Engineer: A helical tyrosine stands out at this site on the head-tail connector protein of Carnobacterium maltaromaticum, with the light chain of an antibody Fv gathered around it.

The target sequence is MGEKDLERIKNYVKVDHDFDDDLLQEQYELAEQEIIDSVDRKADINEMREIKQFNYAALILTKHFYDNRGVVSSQNMLKISHSYATLVQKIRGLWYVDH

The starting design is VH: EVQLVQSGAEVKKPGSSVKVSCKASGYTFTKYIINWVRQAPGQGLEWMGEIIPGTGLTFYAQKFQGRVTITADKSTSTAYMELSSLRSEDTAVYYCARAMPMTYGSGDLVYWGQGTTVTVSS VL: DIQMTQSPSSLSASVGDRVTITCRISENIFDFLAWYQQKPGKAPKLLIYAADNLADGVPSRFSGSGSGTDFTLTISSLQPEDFATYYCQHYATAPYTFGQGTKLEIK

Predicted starting complex, target first:
Amino acid sequence: MGEKDLERIKNYVKVDHDFDDDLLQEQYELAEQEIIDSVDRKADINEMREIKQFNYAALILTKHFYDNRGVVSSQNMLKISHSYATLVQKIRGLWYVDH
Amino acid sequence: EVQLVQSGAEVKKPGSSVKVSCKASGYTFTKYIINWVRQAPGQGLEWMGEIIPGTGLTFYAQKFQGRVTITADKSTSTAYMELSSLRSEDTAVYYCARAMPMTYGSGDLVYWGQGTTVTVSS
Amino acid sequence: DIQMTQSPSSLSASVGDRVTITCRISENIFDFLAWYQQKPGKAPKLLIYAADNLADGVPSRFSGSGSGTDFTLTISSLQPEDFATYYCQHYATAPYTFGQGTKLEIK
């Protein structure tokens, strides 16, 4: 993940300091993997990253992880917004046009 | 040259349904999202729904959920929008539109059909 | 649903004026915002996509700016053919809501 990607993540999550840079990077990578697991576990991440909705879903999920970083993990995934769920559904529809 | 050509104007009675067609040409139909947008007289643009023709997946605005059905026929490269239980407030121009070629189906609507006027009157 | 507030609703201006139209969105939509121009009896025309990218064939006097929740369309020197209605639209997640429109009229 490049510097432009981290700056984009921090801007979306509204973090104006550098203390959590490593955490945000890890959370974004986790978010990407979570979306891939929901769509197609065998998907090439570089192909998935060409779908704009995938990149946006990764930001939403990263913000969710960051905002809830002190919450007990078992319920964390259950509170993701309906907008995220709709977006994952759309990503699945787009992905399977050619796959 | 990308073109979206829509079916002609319709006059309908309340309670009936209308099905508007949108024939696409000049591109690979299955790879780009088709959106449906309407505009009542003197009013703004209202997004109704979309279809990914390659998979048949649809999304609808909640306002139209249960009354709108969007379909695509890959063999004729034609999308359809059917609106049922018509009311006078459904009087509008109905547009189909295709998104930008970047990534599968952004909402940036580059190519628009000419519009289909649907008038609902008793 | 994501709420959109476009302002002003109408605007009177003269040829040569610099005009700005704003769109405020209730959620952070990153750069998933488009601007359209519509003339009476015509389909809308895409002007700007991804907040600040000029669509093909659109004159360079049009520009977009902003990210997140606040977006602006600017016409640097108004021309006679620019008198039309302008709409913003987000396309972050369905439904892809339009702003209510800004009617730009000749003064």

How do they meet?

Analyst: All structures and binding outcomes here are computer predictions, not measurements. Numbering runs sequentially along each chain; residues marked heavy or light are the antibody's, and the rest are the target's.

That tyrosine, Y56, meets light N28, F30, F32, A92 and T93. Heavy E50 forms a salt bridge with target K90, to which light Y96 hydrogen-bonds. Heavy CDR-H2 covers the target helix from T86 to V97, while CDR-H3 lies by I51, K52 and Q53.

Engineer: What happens with heavy F59Q, heavy M102N and light F32Q?

Analyst: Together they are predicted to diminish binding sharply. In the parent, heavy F59 rests against T86, Q89 and K90, heavy M102 against K52, and light F32 against K52 and Y56. Polar amides probably replace these hydrophobic surfaces poorly, though the design cannot be placed reliably.

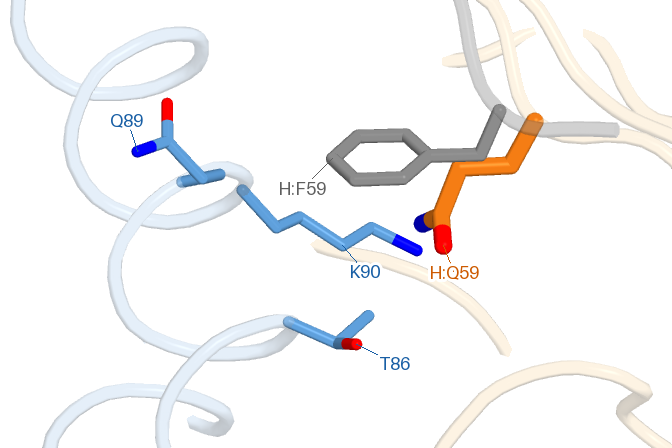
Heavy F59Q near T86, Q89 and K90, with the old side chain gray, the new one orange and target residues blue. Throughout, dashed lines are the polar contacts of just the one model drawn; the text follows the consensus of the predictions, so the two can differ.

Engineer: And light F32P alone?

Analyst: Predicted binding is greatly diminished, leaving no trustworthy pose. Proline removes the ring that meets K52 and Y56 and also constrains the backbone, so either effect could be responsible.

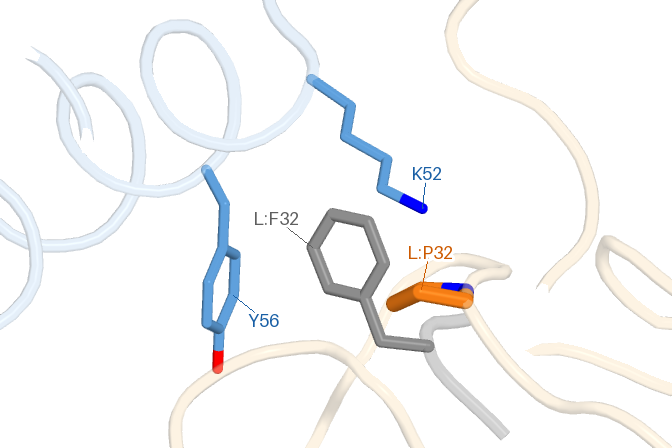
Light F32P beside target K52 and Y56.

Engineer: What about heavy Y104V, in CDR-H3?

Analyst: It is predicted to boost binding, and this design becomes the parent. The tyrosine lies against I51, whereas valine only grazes K52. Heavy T103 loses its packing against K52, but heavy M102 gains a backbone hydrogen bond with K52 and contact with L94, and light D31 gains a salt bridge to K52. The benefit may come from the neighbors resettling.

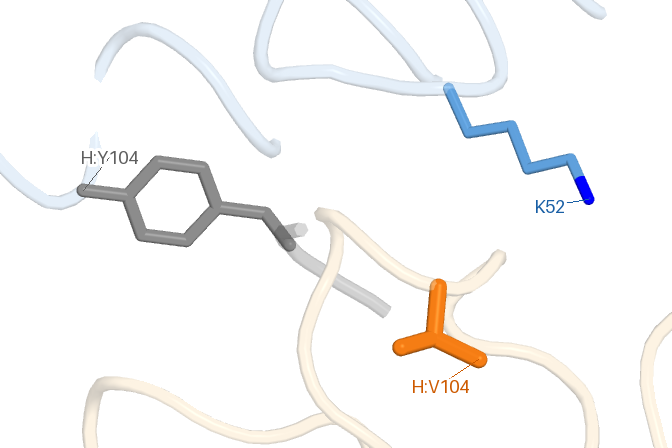
Heavy Y104V near target K52, with the old binder laid onto the new pose.

Engineer: How do heavy F59W, heavy T103K and light A92Q fare?

Analyst: They diminish predicted binding severely. Each enlarges a contacting side chain: heavy F59 at T86, Q89 and K90, heavy T103 at target E50, and light A92 at Y56. Crowding is plausible, but the new arrangement is uncertain.

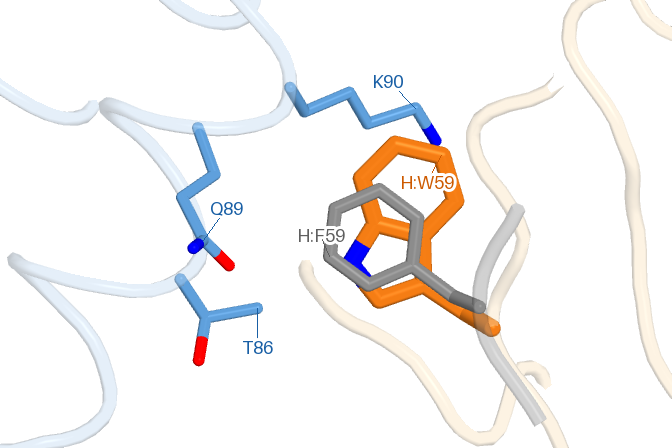
Heavy F59W beside target T86, Q89 and K90.

Engineer: Suppose the mutations are heavy L57V, F59S and M102V.

Analyst: Binding is expected to diminish greatly, with no dependable pose. Heavy L57 makes only glancing contact, but serine gives up a ring over T86, Q89 and K90, and valine may lack methionine's reach to I51 and L94.

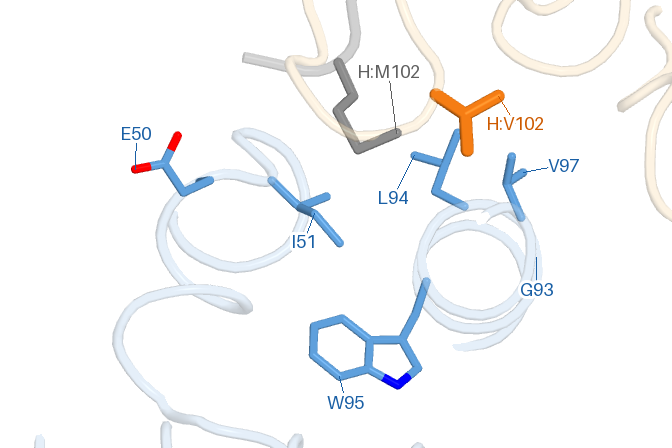
Heavy M102V laid onto the parent's pose, near target I51, L94 and V97.

Engineer: What of heavy I33T and L57Q with light Y96G?

Analyst: That combination is predicted to diminish binding steeply. Glycine cannot keep light Y96's hydrogen bond to K90, and the heavy mutations put polar groups near L94 and G93. Where the antibody then sits is unclear.

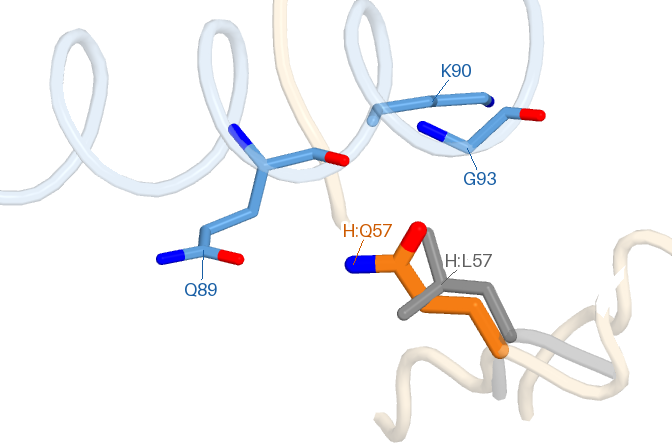
Heavy L57Q beside target Q89, K90 and G93.

Engineer: And heavy I33W, T103H and V104D?

Analyst: Modelled binding diminishes drastically. The parent's residues meet target L94, E50 and, faintly, K52, respectively. Tryptophan may be too bulky beside L94, but without a credible pose that remains a guess.

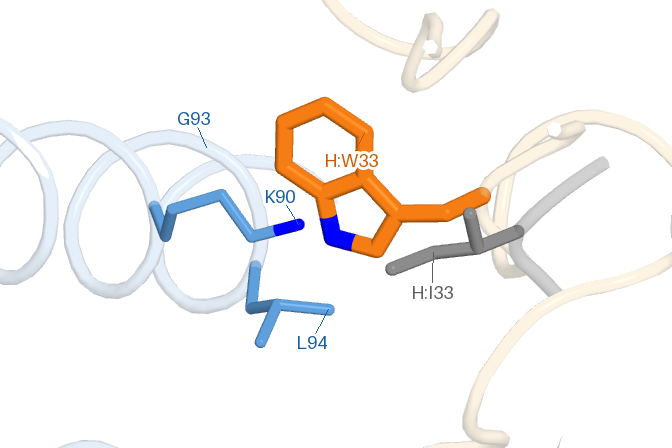
Heavy I33W near target K90, G93 and L94.

Engineer: What do light I29Y and A92E do?

Analyst: They are predicted to diminish binding by a wide margin. Light I29 skims Y56, and light A92 sits against it. The new contacts are unresolved, though larger side chains may not fit around that ring.

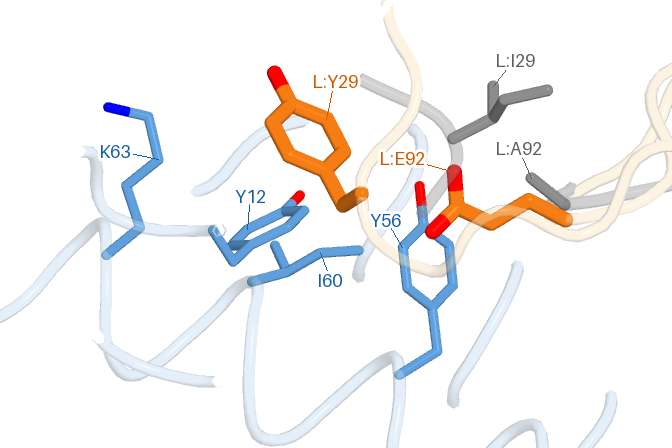
Light I29Y and A92E laid onto the parent's pose, near target Y12, Y56, I60 and K63.

Engineer: How about heavy V104G and S106D?

Analyst: The pair diminishes predicted binding. Aspartate keeps serine's hydrogen bond to Q53 and adds a salt bridge to K90, while glycine brushes L94 instead of K52. However, heavy T55 and G105 lose their hydrogen bonds to the target, and heavy M102 leaves I51. Those losses apparently outweigh the new charge pair.

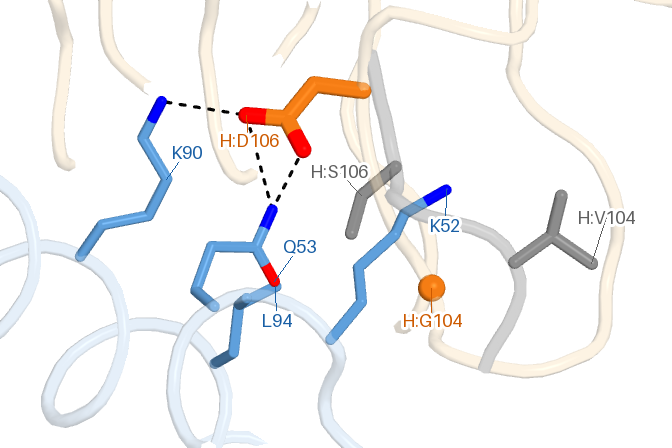
Heavy S106D and V104G among target K52, Q53, K90 and L94.

Engineer: What follows from light F30I and T93I?

Analyst: They are predicted to boost binding, and both carry forward. In CDR-L1, light I30 keeps Y56 and trades R8 and L59 for Y12. In CDR-L3, light I93 adds Y56 and T86 to threonine's contacts with S83 and L87. Heavy I52 also reaches K90, though heavy M102 loses its backbone bond and heavy T103 loosens from target E50. Better hydrophobic fit around Y56 is plausible, but neither mutation can be credited alone.

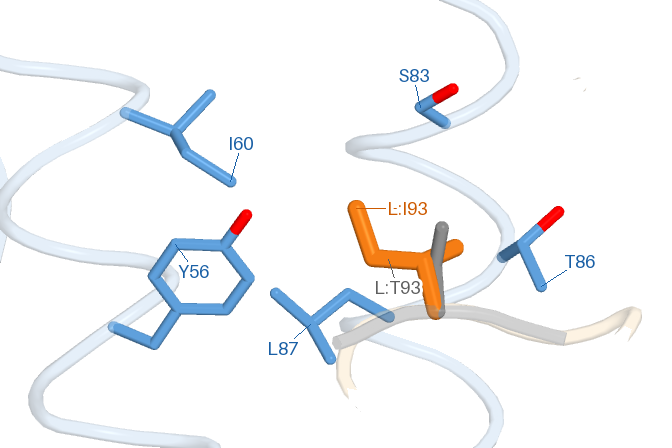
Light T93I among target Y56, S83, T86 and L87.

Engineer: And heavy E50D, T55E and L57D, all in CDR-H2?

Analyst: Expected binding is sharply diminished, and the pose is indeterminate. Heavy D50 may be too short to reach K90. Heavy T55 hydrogen-bonds to the backbone of G93 and heavy L57 covers that glycine, a close approach that probably suits carboxylates poorly.

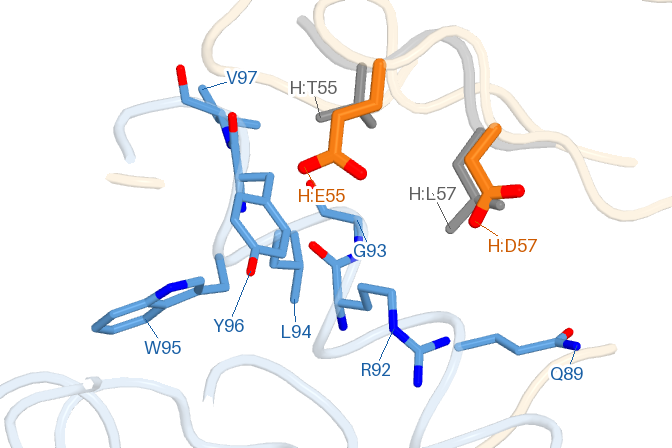
Heavy T55E and L57D laid onto the parent's pose, near target G93, Y96 and V97.

Engineer: What about heavy T30M and T103R with light N28F?

Analyst: This design is predicted to diminish binding greatly. Heavy M30 still only grazes V97, light F28 keeps asparagine's contacts with Y12 and Y56, and arginine gains salt bridges to target E47 and E50. Light D31 loses its bridge to K52, but the contacts do not explain so large a drop.

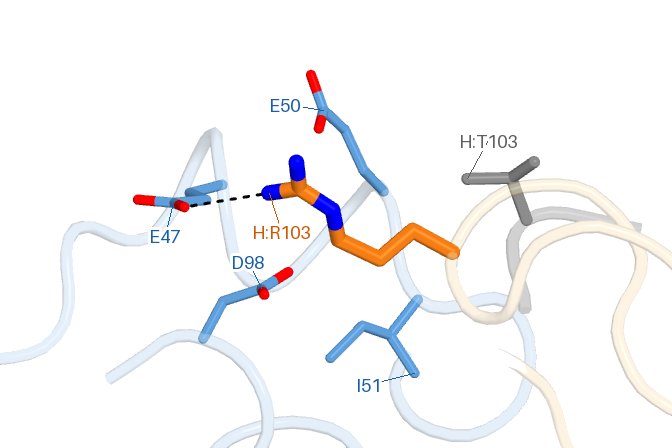
Heavy T103R near target E47, E50, I51 and D98.

Engineer: How do heavy I33V, M102K and T103Q compare?

Analyst: Predicted binding is essentially unchanged, so the parent stays. Lysine keeps L94 and adds I51, a backbone bond with K52 and a salt bridge to D98. Glutamine settles against target E50, while valine eases away from L94. More contacts need not mean a better design.

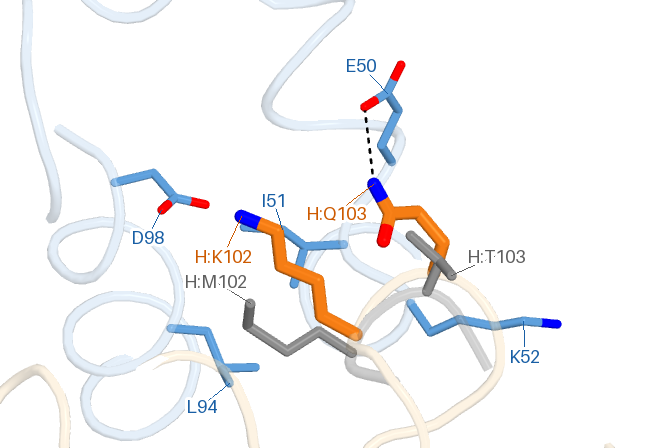
Heavy M102K and T103Q among target E50, I51, K52, L94 and D98.

Engineer: And heavy I33V and M102K with heavy V104Y?

Analyst: These are predicted to boost binding, giving a new parent. Valine and lysine behave as in the previous design, and the restored tyrosine merely brushes K52, like the residue it replaces. Heavy T103 regains target E50, and heavy S106 exchanges its Q53 bond for contact with L94. Only heavy positions 103 and 104 separate this design from the previous one, so the surrounding loop seems to matter.

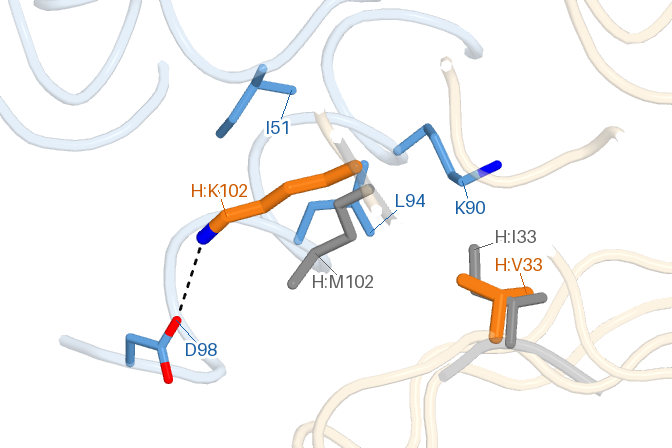
Heavy M102K and I33V near target I51, K90, L94 and D98.

Engineer: What comes of light F32I and I93F?

Analyst: They diminish modelled binding severely. Light I32 keeps Y56 but loses K52 and Q53, and light F93 loses T86. Heavy K102 also gives up I51, L94 and its backbone bond, suggesting that the disturbance spreads between chains.

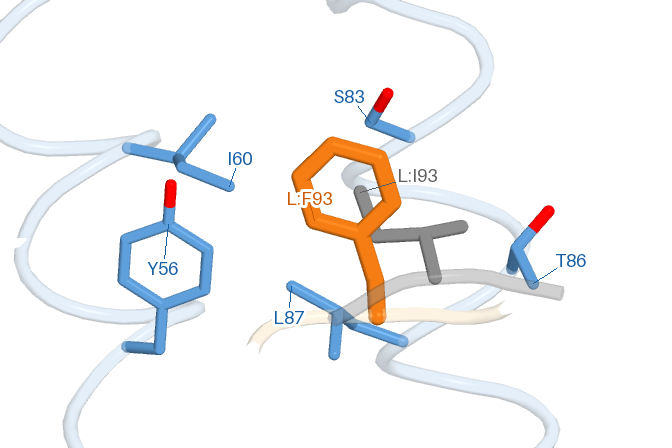
Light I93F among target Y56, S83, T86 and L87.

Engineer: What about heavy V33T, T103S and S106D?

Analyst: Binding is predicted to hold about level, and the parent is kept. Aspartate retains L94 and adds a salt bridge to K90, serine loosens from target E50, and heavy T33 remains marginal at L94. Gains and losses may cancel.

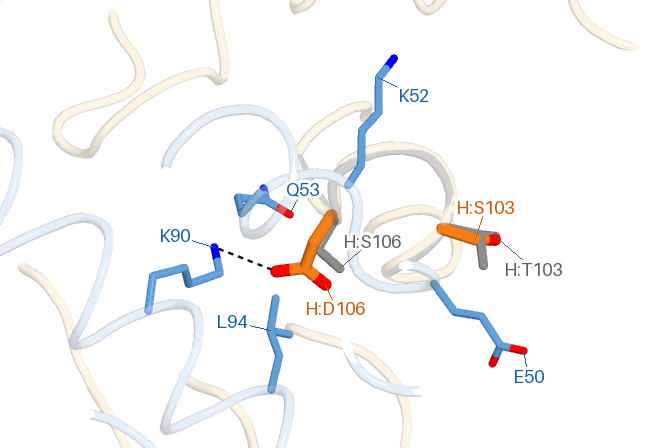
Heavy S106D and T103S near target E50, K52, K90 and L94.

Engineer: And light F32Q alone?

Analyst: It is predicted to diminish binding. Phenylalanine spans K52, Q53 and Y56, whereas glutamine hardly reaches Y56. Heavy K102 again loses I51, L94 and its backbone bond, so the ring may help seat CDR-H3 as well.

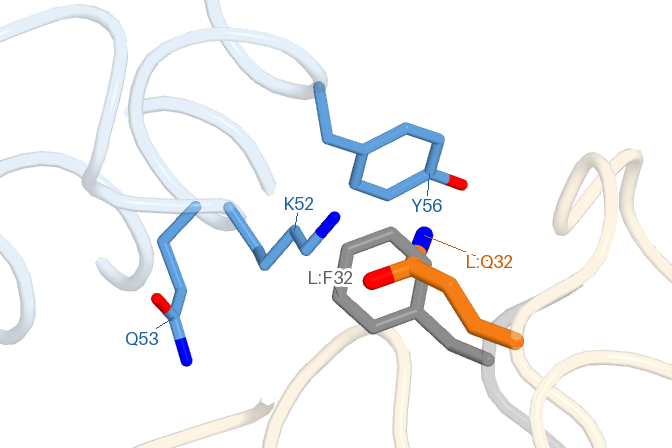
Light F32Q beside target K52, Q53 and Y56.

Engineer: Which design is best overall?

Analyst: The one carrying heavy I33V and M102K with light F30I and T93I, and with heavy Y104 restored. It is predicted to boost binding greatly over the start, and its interface is modelled with confidence.

Its sequence is VH: EVQLVQSGAEVKKPGSSVKVSCKASGYTFTKYVINWVRQAPGQGLEWMGEIIPGTGLTFYAQKFQGRVTITADKSTSTAYMELSSLRSEDTAVYYCARAMPKTYGSGDLVYWGQGTTVTVSS VL: DIQMTQSPSSLSASVGDRVTITCRISENIIDFLAWYQQKPGKAPKLLIYAADNLADGVPSRFSGSGSGTDFTLTISSLQPEDFATYYCQHYAIAPYTFGQGTKLEIK

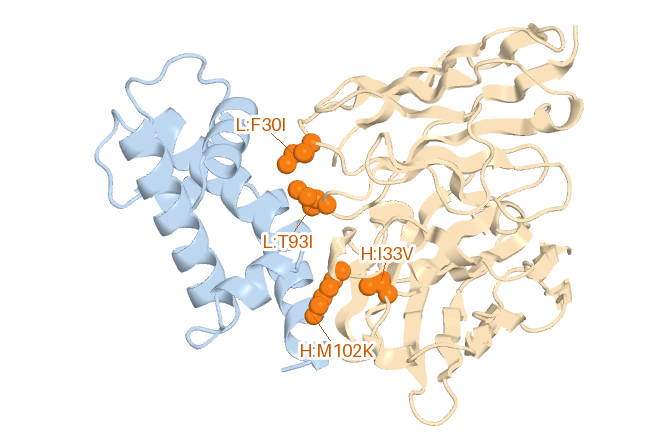
The whole final complex, with the target pale blue, the binder pale orange and side chains that differ from the start as orange spheres.

Engineer: So what does this target want from a binder?

Analyst: Around Y56, the predictions favor hydrophobic side chains: isoleucine at light 30 and 93, a small residue at light 92, and phenylalanine at light 32, the choice best supported by single mutations. At K90, they favor an acid and a hydrogen-bond partner, heavy E50 and light Y96, with heavy F59, L57 and T55 giving uncharged cover along the helix. Lysine at heavy 102 suits the best design, laying its carbon chain against I51 and L94 while its charge reaches D98.

They disfavor removing the light F32 ring, adding bulk around Y56, and making CDR-H2 more acidic, though the last two lessons rest on combined mutations. Extra salt bridges bring no predicted gain in the designs that lose established polar contacts along the way, unless other packing improves enough to compensate, so a new charge pair is best judged by what happens to the whole interface.